# Substitutions in an antibody Fv against Ditylenchus glutathione transferase

Our target is glutathione transferase from Ditylenchus: MVHYKLHYFDSRGWAEPIRLILQYAGQKYYEERYSIPDWETYWPEKKKAFPYEKVPVLEVDGKQLAECYAIARFLALQYDLAGRDAWERAKVDEIADFHKDVAREIAPYFQTKRGYREGDAAKLRESVFLPALEKYFPFFLKRLQESGSGYFVKSGITWVDFLVADYLTNVVIHGDGVLESQFPNLEEYRQRILRNPKIKDYISSRKQSDI

Our starting Fv, numbered sequentially along each chain, is: VH: EVQLQQSGAELVKPGASVKLSCTASGFLFKRRNIHWVKQRPEQGLEWIGRIFPGFSDTKYDPKFQGKATITADTSSNTAYLQLSSLTSEDTAVYYCARLGGNGYWGQGTTLTVSS VL: DIVLTQSQKFMSTSVGDRVSVTCKASQNVKKVLAWYQQKPGQSPKALIYSASTRHSGVPDRFTGSGSGTDFTLTISNVQSEDLAEYFCQQAPNPVSTFGGGTKLEIK

Folding the sequences together gives this model.
């Protein structure tokens, strides 16, 4: 039996897609959830135990794997969440890389809302956040339409569906209604992923997190 | 530049309450702990407690439970220490501070409890 | 509460000397220990955190060492401006505490 232990802060963050994969698979895993309020007490020293001084890190029978996309892909391959064939696997990776570009462009807005960055959140909403949604979110919709399955690939749900659905949850939390009003089909998609029978109980019981 | 600006000296009567303030600048207030520390004349430093303002998350030394209440207003970057049921033993200088790695201390607020 | 004991309340030294201030914890605090300097009439200033890491702007003559329960602040080549009281402090778990202080006098 493989022993998984996931290291992350006590939040959804970059660990949540990994948790969703493990929950979907019914795979037992352990967590170390580091206190965010107490981070100054332990984190400067604790981070040195990890490959890039960052989390998430997944322990696999005591061996460390870092980087959230690498961890997600590693697990997804084991649980048939990476696409049916080589072409679908490439399309899953394409959507993941596209998501990374979108997230990087929106990051200044989310960072300011969360207190990780000084700035004017109202100005960043208008100059960064809303323009990025208008530019990029139609491509997510187009990829979903092209698959025809309700997921990003024809064969069914993959790890990139968990990644994007969790990212869209941040847009719901910090977007003041914009996802629901301007992109209702993406909100419908997000709810369809999060209501999947294999994860819906976890979603309903998980700790509330605005990040 | 990091600054912690504390409110002015207070002279109060026994049994009253007081609320001391600490206004922060030069760092991410929501993401840094603000600590309160008591120093009586010719005595050492006593940790009262701390707040993580972004979550309003507090911890206290048990000796100050019921005596001290720590709050924060993230819109004004201000942390507060409220002391209740004041006695002469509460006469001290009170510091707000960041402790540990990028430690910085405010100038202190003198509280005198006198009848 | 974790008790931090600084066994010497007063120390006297001369400019150019080397002096060591000790701090003993009642429980294992690993390396989560800090040192502060308080000059007369001033608020405390940070010197050392994580037992041995110097705060920005602190001269090289200040060094911290130890882990677990026994910690030392060493001041080499003591200067006249080092006249101060020195406090150790352990980080919250669940509460934070300070040592009783060591007053350093310069002859």
């Amino acid at each position: 039996m493989v022993h998984y232990k996931l290291h992350y802060f006590d939040s959804r963050g970059w660990a949540e897609p990994i948790r969703l994969i493990l929950q979907y698979a019914g795979q037992k895993y352990y967590e170390e959830r580091y206190s965010i309020p107490d981070w100054e007490t332990y984190w400067p020293e604790k981070k040195k135990a990890f490959p890039y001084e960052k989390v998430p890190v997944l322990e696999v029978d005591g061996k460390q794997l870092a980087e959230c996309y690498a961890i997600a892909r590693f697990l997804a391959l084991q649980y048939d969440l990476a696409g049916r064939d080589a072409w679908e696997r490439a399309k899953v990776d394409e959507i993941a890389d596209f998501h990374k570009d979108v997230a990087r462009e929106i990051a200044p807005y989310f960072q300011t809302k969360r207190g990780y960055r000084e700035g004017d959140a109202a100005k960043l909403r208008e100059s960064v956040f809303l323009p990025a949604l208008e530019k990029y979110f139609p491509f997510f919709l187009k990829r979903l339409q092209e698959s025809g399955s309700g997921y990003f690939v024809k064969s069914g749900i993959t790890w990139v569906d968990f990644l994007v659905a969790d990212y869209l949850t941040n847009v719901v939390i910090h977007g003041d209604g914009v996802l629901e009003s301007q992109f209702p089909n993406l909100e419908e998609y997000r709810q369809r992923i999060l209501r999947n029978p294999k994860i819906k109980d976890y979603i309903s019981s998980r700790k509330q997190s605005d990040i | 530049e990091v600054q912690l600006q504390q409110s002015g000296a207070e002279l109060v009567k026994p049994g009253a309450s007081v609320k001391l303030s600490c206004t922060a600048s030069g760092f991410l207030f929501k993401r840094r702990n603000i600590h309160w520390v008591k120093q009586r004349p010719e005595q050492g430093l006593e940790w009262i407690g701390r707040i993580f303002p972004g979550f309003s998350d507090t911890k206290y030394d048990p000796k100050f439970q019921g005596k001290a209440t720590i709050t924060a207003d993230t819109s004004s970057n201000t942390a507060y220490l409220q002391l209740s049921s004041l006695t002469s033993e509460d006469t001290a200088v009170y510091y707000c501070a960041r402790l540990g790695g990028n430690g910085y201390w405010g100038q202190g607020t003198t509280l005198t409890v006198s009848s | 509460d974790i008790v931090l004991t600084q066994s010497q309340k007063f120390m006297s030294t001369s400019v150019g000397d080397r002096v060591s201030v000790t701090c003993k914890a009642s429980q294992n605090v690993k390396k989560v220990l800090a040192w502060y300097q308080q000059k007369p009439g001033q608020s405390p200033k940070a010197l050392i955190y994580s037992a041995s890491t110097r705060h920005s702007g602190v001269p090289d003559r200040f060094t911290g060492s130890g882990s677990g329960t026994d910690f030392t602040l060493t001041i080499s080549n003591v200067q006249s401006e080092d006249l101060a009281e020195y406090f150790c402090q352990q980080a919250p778990n669940p509460v934070s505490t300070f040592g009783g202080g060591t007053k350093l006098e310069i002859k």

Every structure and outcome here is computed by a prediction model, and none is measured.

## VH: L to D at position 28

We begin in CDR-H1 with L to D at position 28. The leucine rests against target Y116, R117 and E118.

This mutant is predicted to engage the target far less tightly than the starting Fv does. The model finds no reliable pose, perhaps because aspartate removes nonpolar surface and brings negative charge near target E118. The starting Fv remains our working design, the best so far, which we replace only when a mutant improves on it.

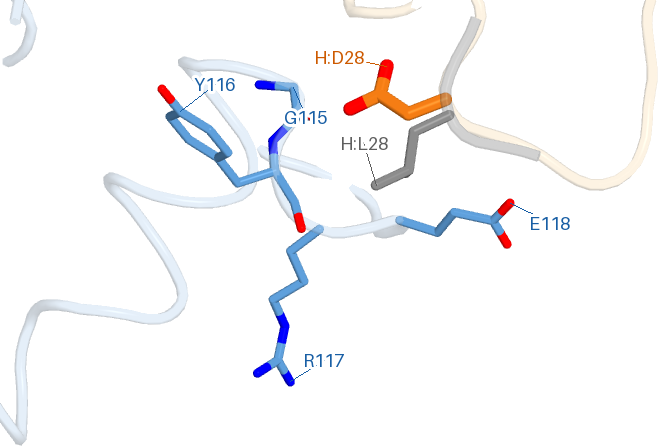
VH L to D at position 28, overlaid on the earlier pose, with the old side chain gray, the new one orange and target G115 through E118 blue. In every panel, a dashed line is a polar contact in that particular model; the text follows the consensus of the predictions, so the two can differ.

## VH: N to V at position 33

Now consider N to V at position 33. This asparagine hydrogen bonds to the backbone of target P37, and to target E40 through both side chain and backbone.

The model suggests that the substitution leaves affinity far lower than before. Valine only grazes those residues, probably because its side chain cannot hydrogen bond. VH N102 picks up a bond to target E40, but VH R31 ends up near the like charge of target R114.

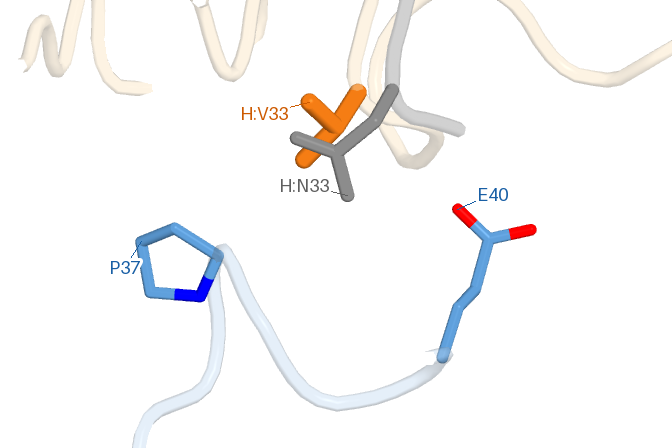
VH N to V at position 33, beside target P37 and E40.

## VH: D to E at position 57 and K to S at position 59

In CDR-H2, we pair D to E at position 57 with K to S at position 59. The aspartate touches target P37, and the lysine forms a salt bridge with target D38.

From what the model says, the pair likely diminishes binding greatly. No dependable pose emerges. Losing the salt bridge is a plausible cause, but we cannot separate the two substitutions.

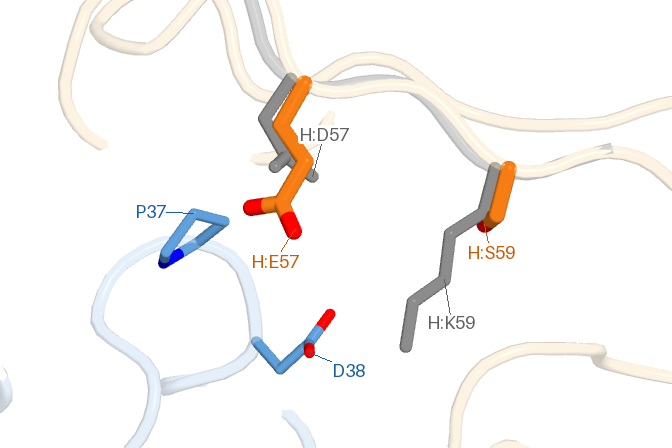
VH D to E at position 57 and K to S at position 59, overlaid on the earlier pose near target P37 and D38.

## VH: R to P at position 50

Next comes R to P at position 50, where the arginine also forms a salt bridge with target D38.

Scoring this mutant predicts much poorer binding, and its placement is uncertain. Proline removes the positive charge and restricts the backbone, so it may both cost the bridge and distort CDR-H2.

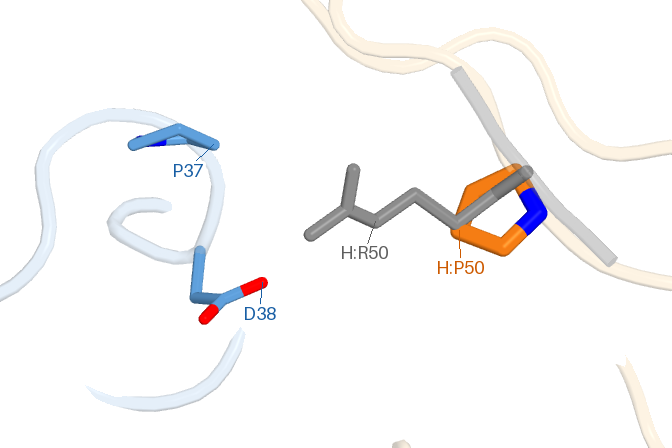
VH R to P at position 50, with target P37 and D38.

## VH: R to L at position 31 and R to Q at position 32

Back in CDR-H1, take R to L at position 31 with R to Q at position 32. VH R31 makes a backbone hydrogen bond with target W39, lies against target G115 and Y116, and hydrogen bonds to that tyrosine. VH R32 leans on target W39.

Following these substitutions, the Fv is expected to bind far more weakly. The model cannot place it with confidence. Losing the arginines' reach and charge may matter, though either substitution could be responsible.

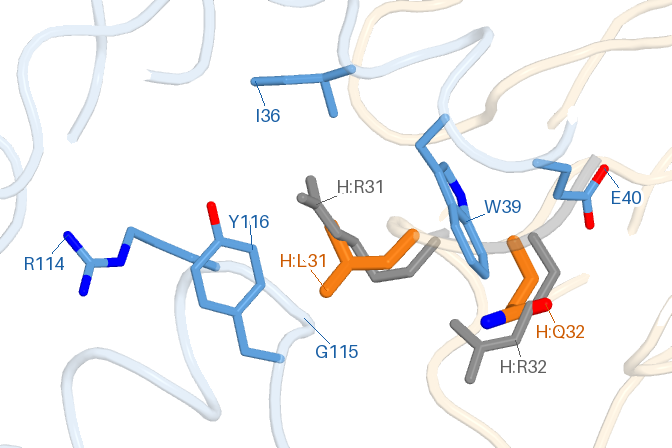
VH R to L at position 31 and R to Q at position 32, near target W39, E40, G115 and Y116.

## VH: G to I at position 101

We move to CDR-H3 for G to I at position 101. The glycine has no consistent contact with the target.

The prediction here is affinity-enhancing. Isoleucine reaches E40 and P44 on a target helix, and VH R32 now touches target E40 too. The branched hydrocarbon probably fills space that glycine leaves empty. We carry this mutant forward as the working design.

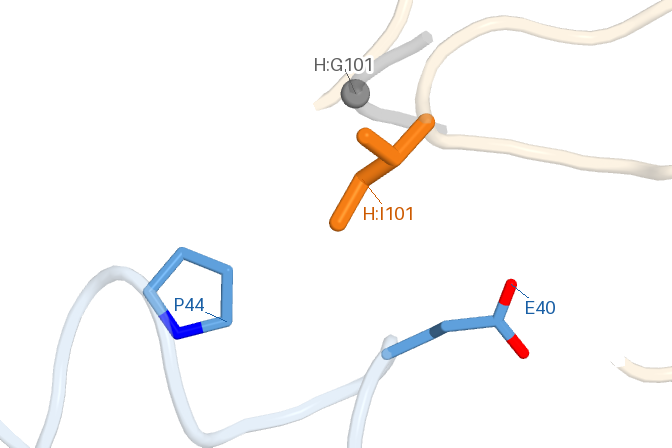
VH G to I at position 101, beside target E40 and P44.

## VH: F to W at position 55

What about F to W at position 55? This CDR-H2 phenylalanine sits against target I36 and P37.

The mutant is predicted to engage the target less tightly than the working design does. Tryptophan touches the same residues, so the contacts do not explain the decline. Its larger ring may simply fit less well.

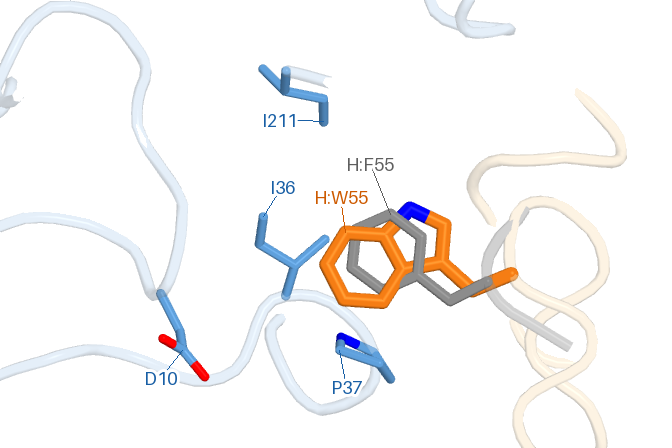
VH F to W at position 55, with target D10, I36, P37 and I211.

## VH: L to T at position 28 and R to W at position 32

Here we combine L to T at position 28 with R to W at position 32. The leucine lies along target Y116, R117 and E118. In the working design, the arginine contacts target W39 and E40, forming a salt bridge with the latter.

The model suggests that affinity ends up much lower, and it offers no trustworthy pose. Threonine has less nonpolar surface, while tryptophan adds bulk and removes charge. Either could be at fault.

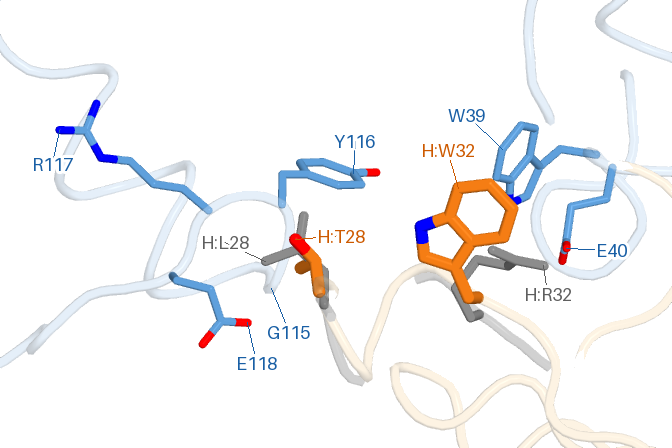
VH L to T at position 28 and R to W at position 32, with target W39, E40 and G115 through E118.

## VH: F to I at position 52

Now take F to I at position 52 in CDR-H2. The phenylalanine nestles against target I36, P37 and W39.

From what the model says, this likely diminishes binding sharply. The complex has no settled arrangement. Since isoleucine is also hydrophobic, we can infer that the ring's size or flat shape matters.

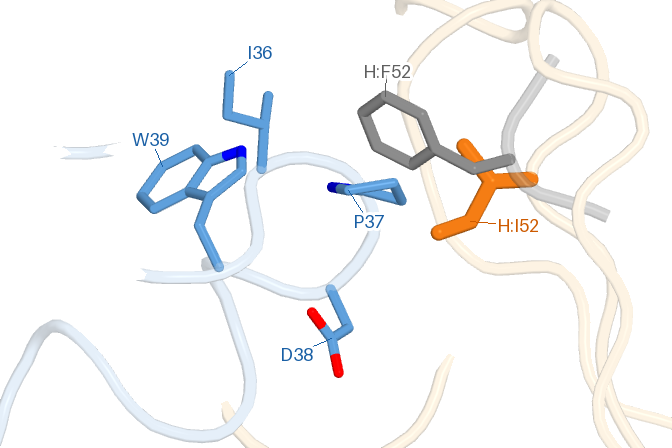
VH F to I at position 52, beside target I36 through W39.

## VH: R to H at position 50 and D to M at position 57

This mutant carries R to H at position 50 and D to M at position 57. The arginine pairs with the charge of target D38, and the aspartate contacts target P37.

Scoring the pair points to far poorer predicted binding, with no reliable pose. Histidine, shorter and mostly neutral, probably fails to replace the salt bridge, as we suspect for proline. The methionine may contribute too.

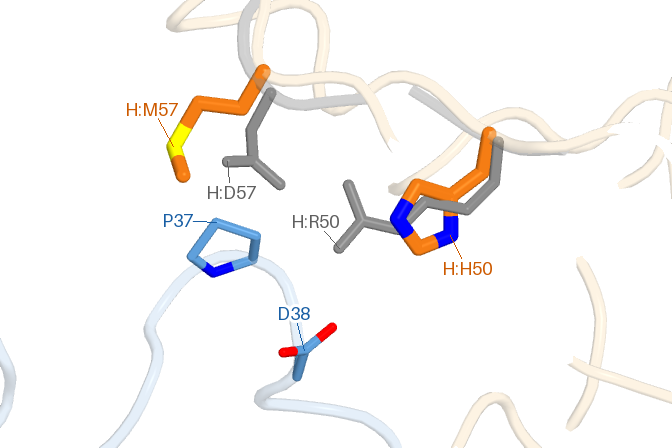
VH R to H at position 50 and D to M at position 57, overlaid on the earlier pose near target P37 and D38.

## VH: R to L at position 31 and F to W at position 55

Two familiar substitutions now meet: R to L at position 31 and F to W at position 55. The arginine touches target G115 and Y116 and has its backbone bond with target W39. The phenylalanine contacts target I36 and P37.

With both in place, the Fv is expected to bind more weakly. Leucine keeps the backbone bond and target Y116 but loses target G115, and VH K30 loses a hydrogen bond to the backbone of target K113. Tryptophan retains the phenylalanine's contacts. Because it lowers predicted affinity by itself, the leucine's share is unclear.

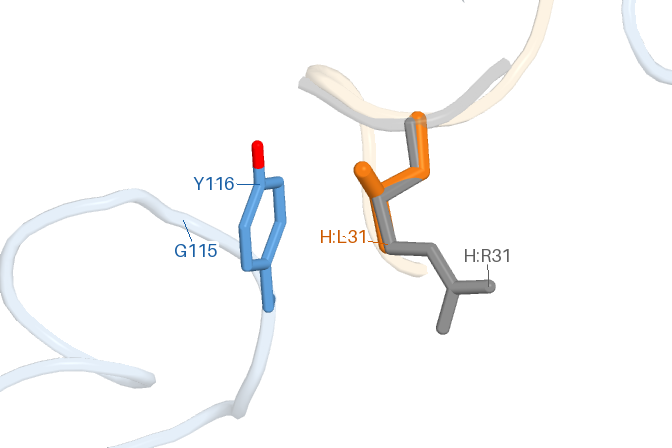
VH R to L at position 31, beside target G115 and Y116.

## VH: F to S at position 52

Consider F to S at position 52, replacing the ring that meets target I36, P37 and W39.

The computed verdict is strongly affinity-reducing, and the Fv has no convincing placement. Small, polar serine presumably leaves this hydrophobic patch uncovered. Like isoleucine, it lacks the ring's broad face.

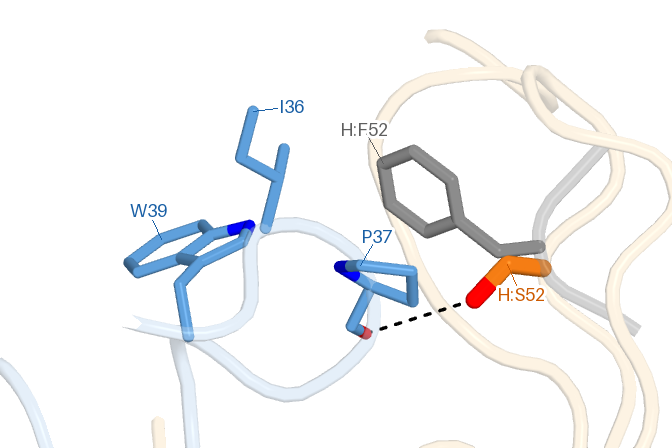
VH F to S at position 52, with target I36, P37 and W39.

## VH: K to R at position 30, and VL: K to E at position 30

Both chains change here, with K to R at position 30 of VH and K to E at position 30 of VL. The VH lysine touches target G115 and hydrogen bonds to the backbone of target K113. The VL lysine makes no lasting target contact.

This mutant is predicted to engage the target more tightly than the working design does. Arginine keeps the lysine's contacts and adds a bond to the backbone of target T112, while the VL glutamate makes no regular contact. Arginine's forked tip plausibly suits neighbouring carbonyls at a helix end, but neither substitution is tested alone. Both join the working design.

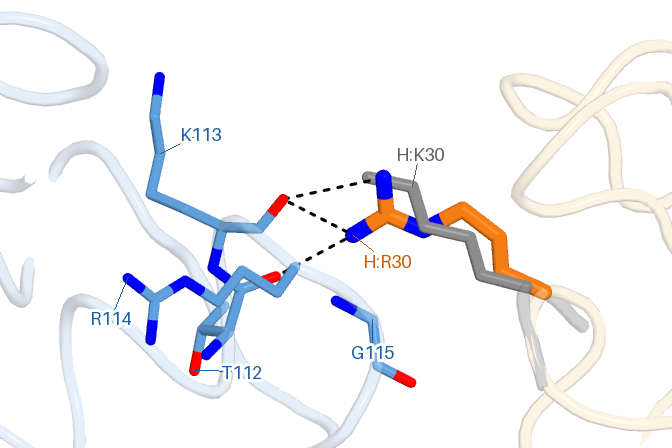
VH K to R at position 30, beside target T112 through G115.

## VH: F to W at position 55, revisited

We return to F to W at position 55 in the updated working design. The phenylalanine still rests on target I36 and P37.

The model suggests that affinity falls far below its previous level. Tryptophan again keeps those contacts, while VH F52 loses touch with target W39. The bulkier ring might disturb its neighbour, although the contacts do not clearly account for so large a drop.

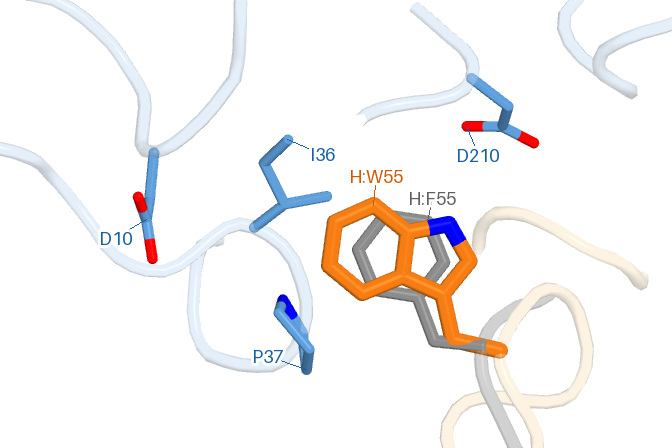
VH F to W at position 55, with target D10, I36, P37 and D210.

## VH: R to H at position 32

Next is R to H at position 32. The arginine lies against target W39 and E40 and forms a salt bridge with that glutamate.

From what the model says, this likely has little effect on binding. Histidine keeps only target W39, and VH N102 gains a hydrogen bond to target E40, possibly offsetting the lost bridge. Notice that VH F52 loses target W39 here too, so that loss alone need not be costly. The working design keeps arginine.

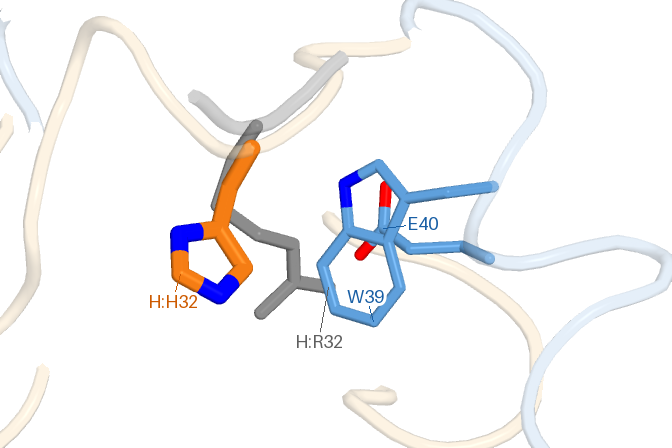
VH R to H at position 32, beside target W39 and E40.

## VH: R to S at position 30 and F to Y at position 52

Now we pair R to S at position 30 with F to Y at position 52. The arginine bonds to the backbone of target T112 and K113 and touches target G115. The phenylalanine contacts target I36, P37 and W39.

Scoring this mutant predicts much poorer binding. Serine retains target G115 but loses the hydrogen bonds, and tyrosine keeps only target I36 and P37. Serine is probably too short, and tyrosine's hydroxyl may fit poorly, but we cannot apportion the loss. Neither is kept.

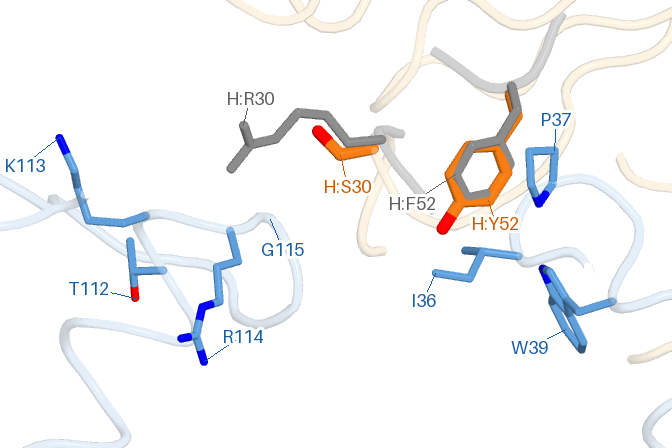
VH R to S at position 30 and F to Y at position 52, with target I36, P37, W39 and T112 through G115.

## What this target wants from a binder

Our best design carries G to I at position 101 and K to R at position 30 in VH, plus K to E at position 30 in VL. Its interface is confidently modelled, and its predicted binding is far better than at the start.

Here is its sequence: VH: EVQLQQSGAELVKPGASVKLSCTASGFLFRRRNIHWVKQRPEQGLEWIGRIFPGFSDTKYDPKFQGKATITADTSSNTAYLQLSSLTSEDTAVYYCARLGINGYWGQGTTLTVSS VL: DIVLTQSQKFMSTSVGDRVSVTCKASQNVEKVLAWYQQKPGQSPKALIYSASTRHSGVPDRFTGSGSGTDFTLTISNVQSEDLAEYFCQQAPNPVSTFGGGTKLEIK

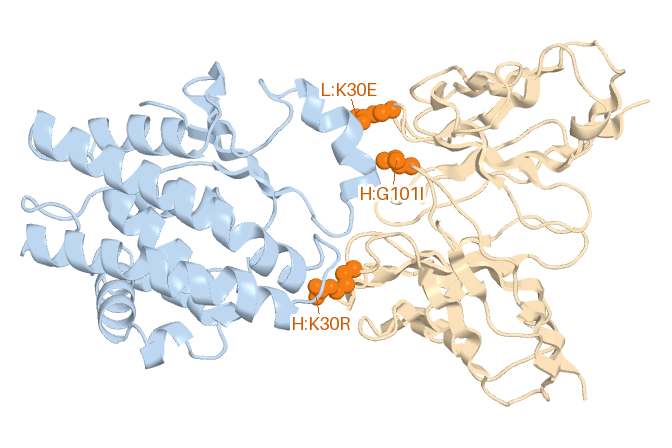
The whole final complex, with the target pale blue, the binder pale orange and side chains that differ from the start as orange spheres.

So what do the predictions favor? VH carries most of the interface, while VL V32 and A91 touch target T41. Against target I36 and P37, they favor phenylalanine at VH positions 52 and 55. Beside target D38, they favor keeping the positive charges of VH R50 and K59, although the lysine is changed only in a pair.

Around target W39, E40 and P44, they favor hydrogen bonding from VH N33 and hydrophobic bulk from VH I101, with arginine or histidine at VH position 32. Along target T112 to E118, they favor nonpolar VH L28 and, on the less direct evidence of paired substitutions, long hydrogen bond donors at VH positions 30 and 31.

In VH, the predictions warn against aspartate at position 28, valine at 33, proline at 50, losing the ring at 52 and enlarging it to tryptophan at 55. They favor preserving the established contacts and adding new ones where a side chain can reach unused target surface.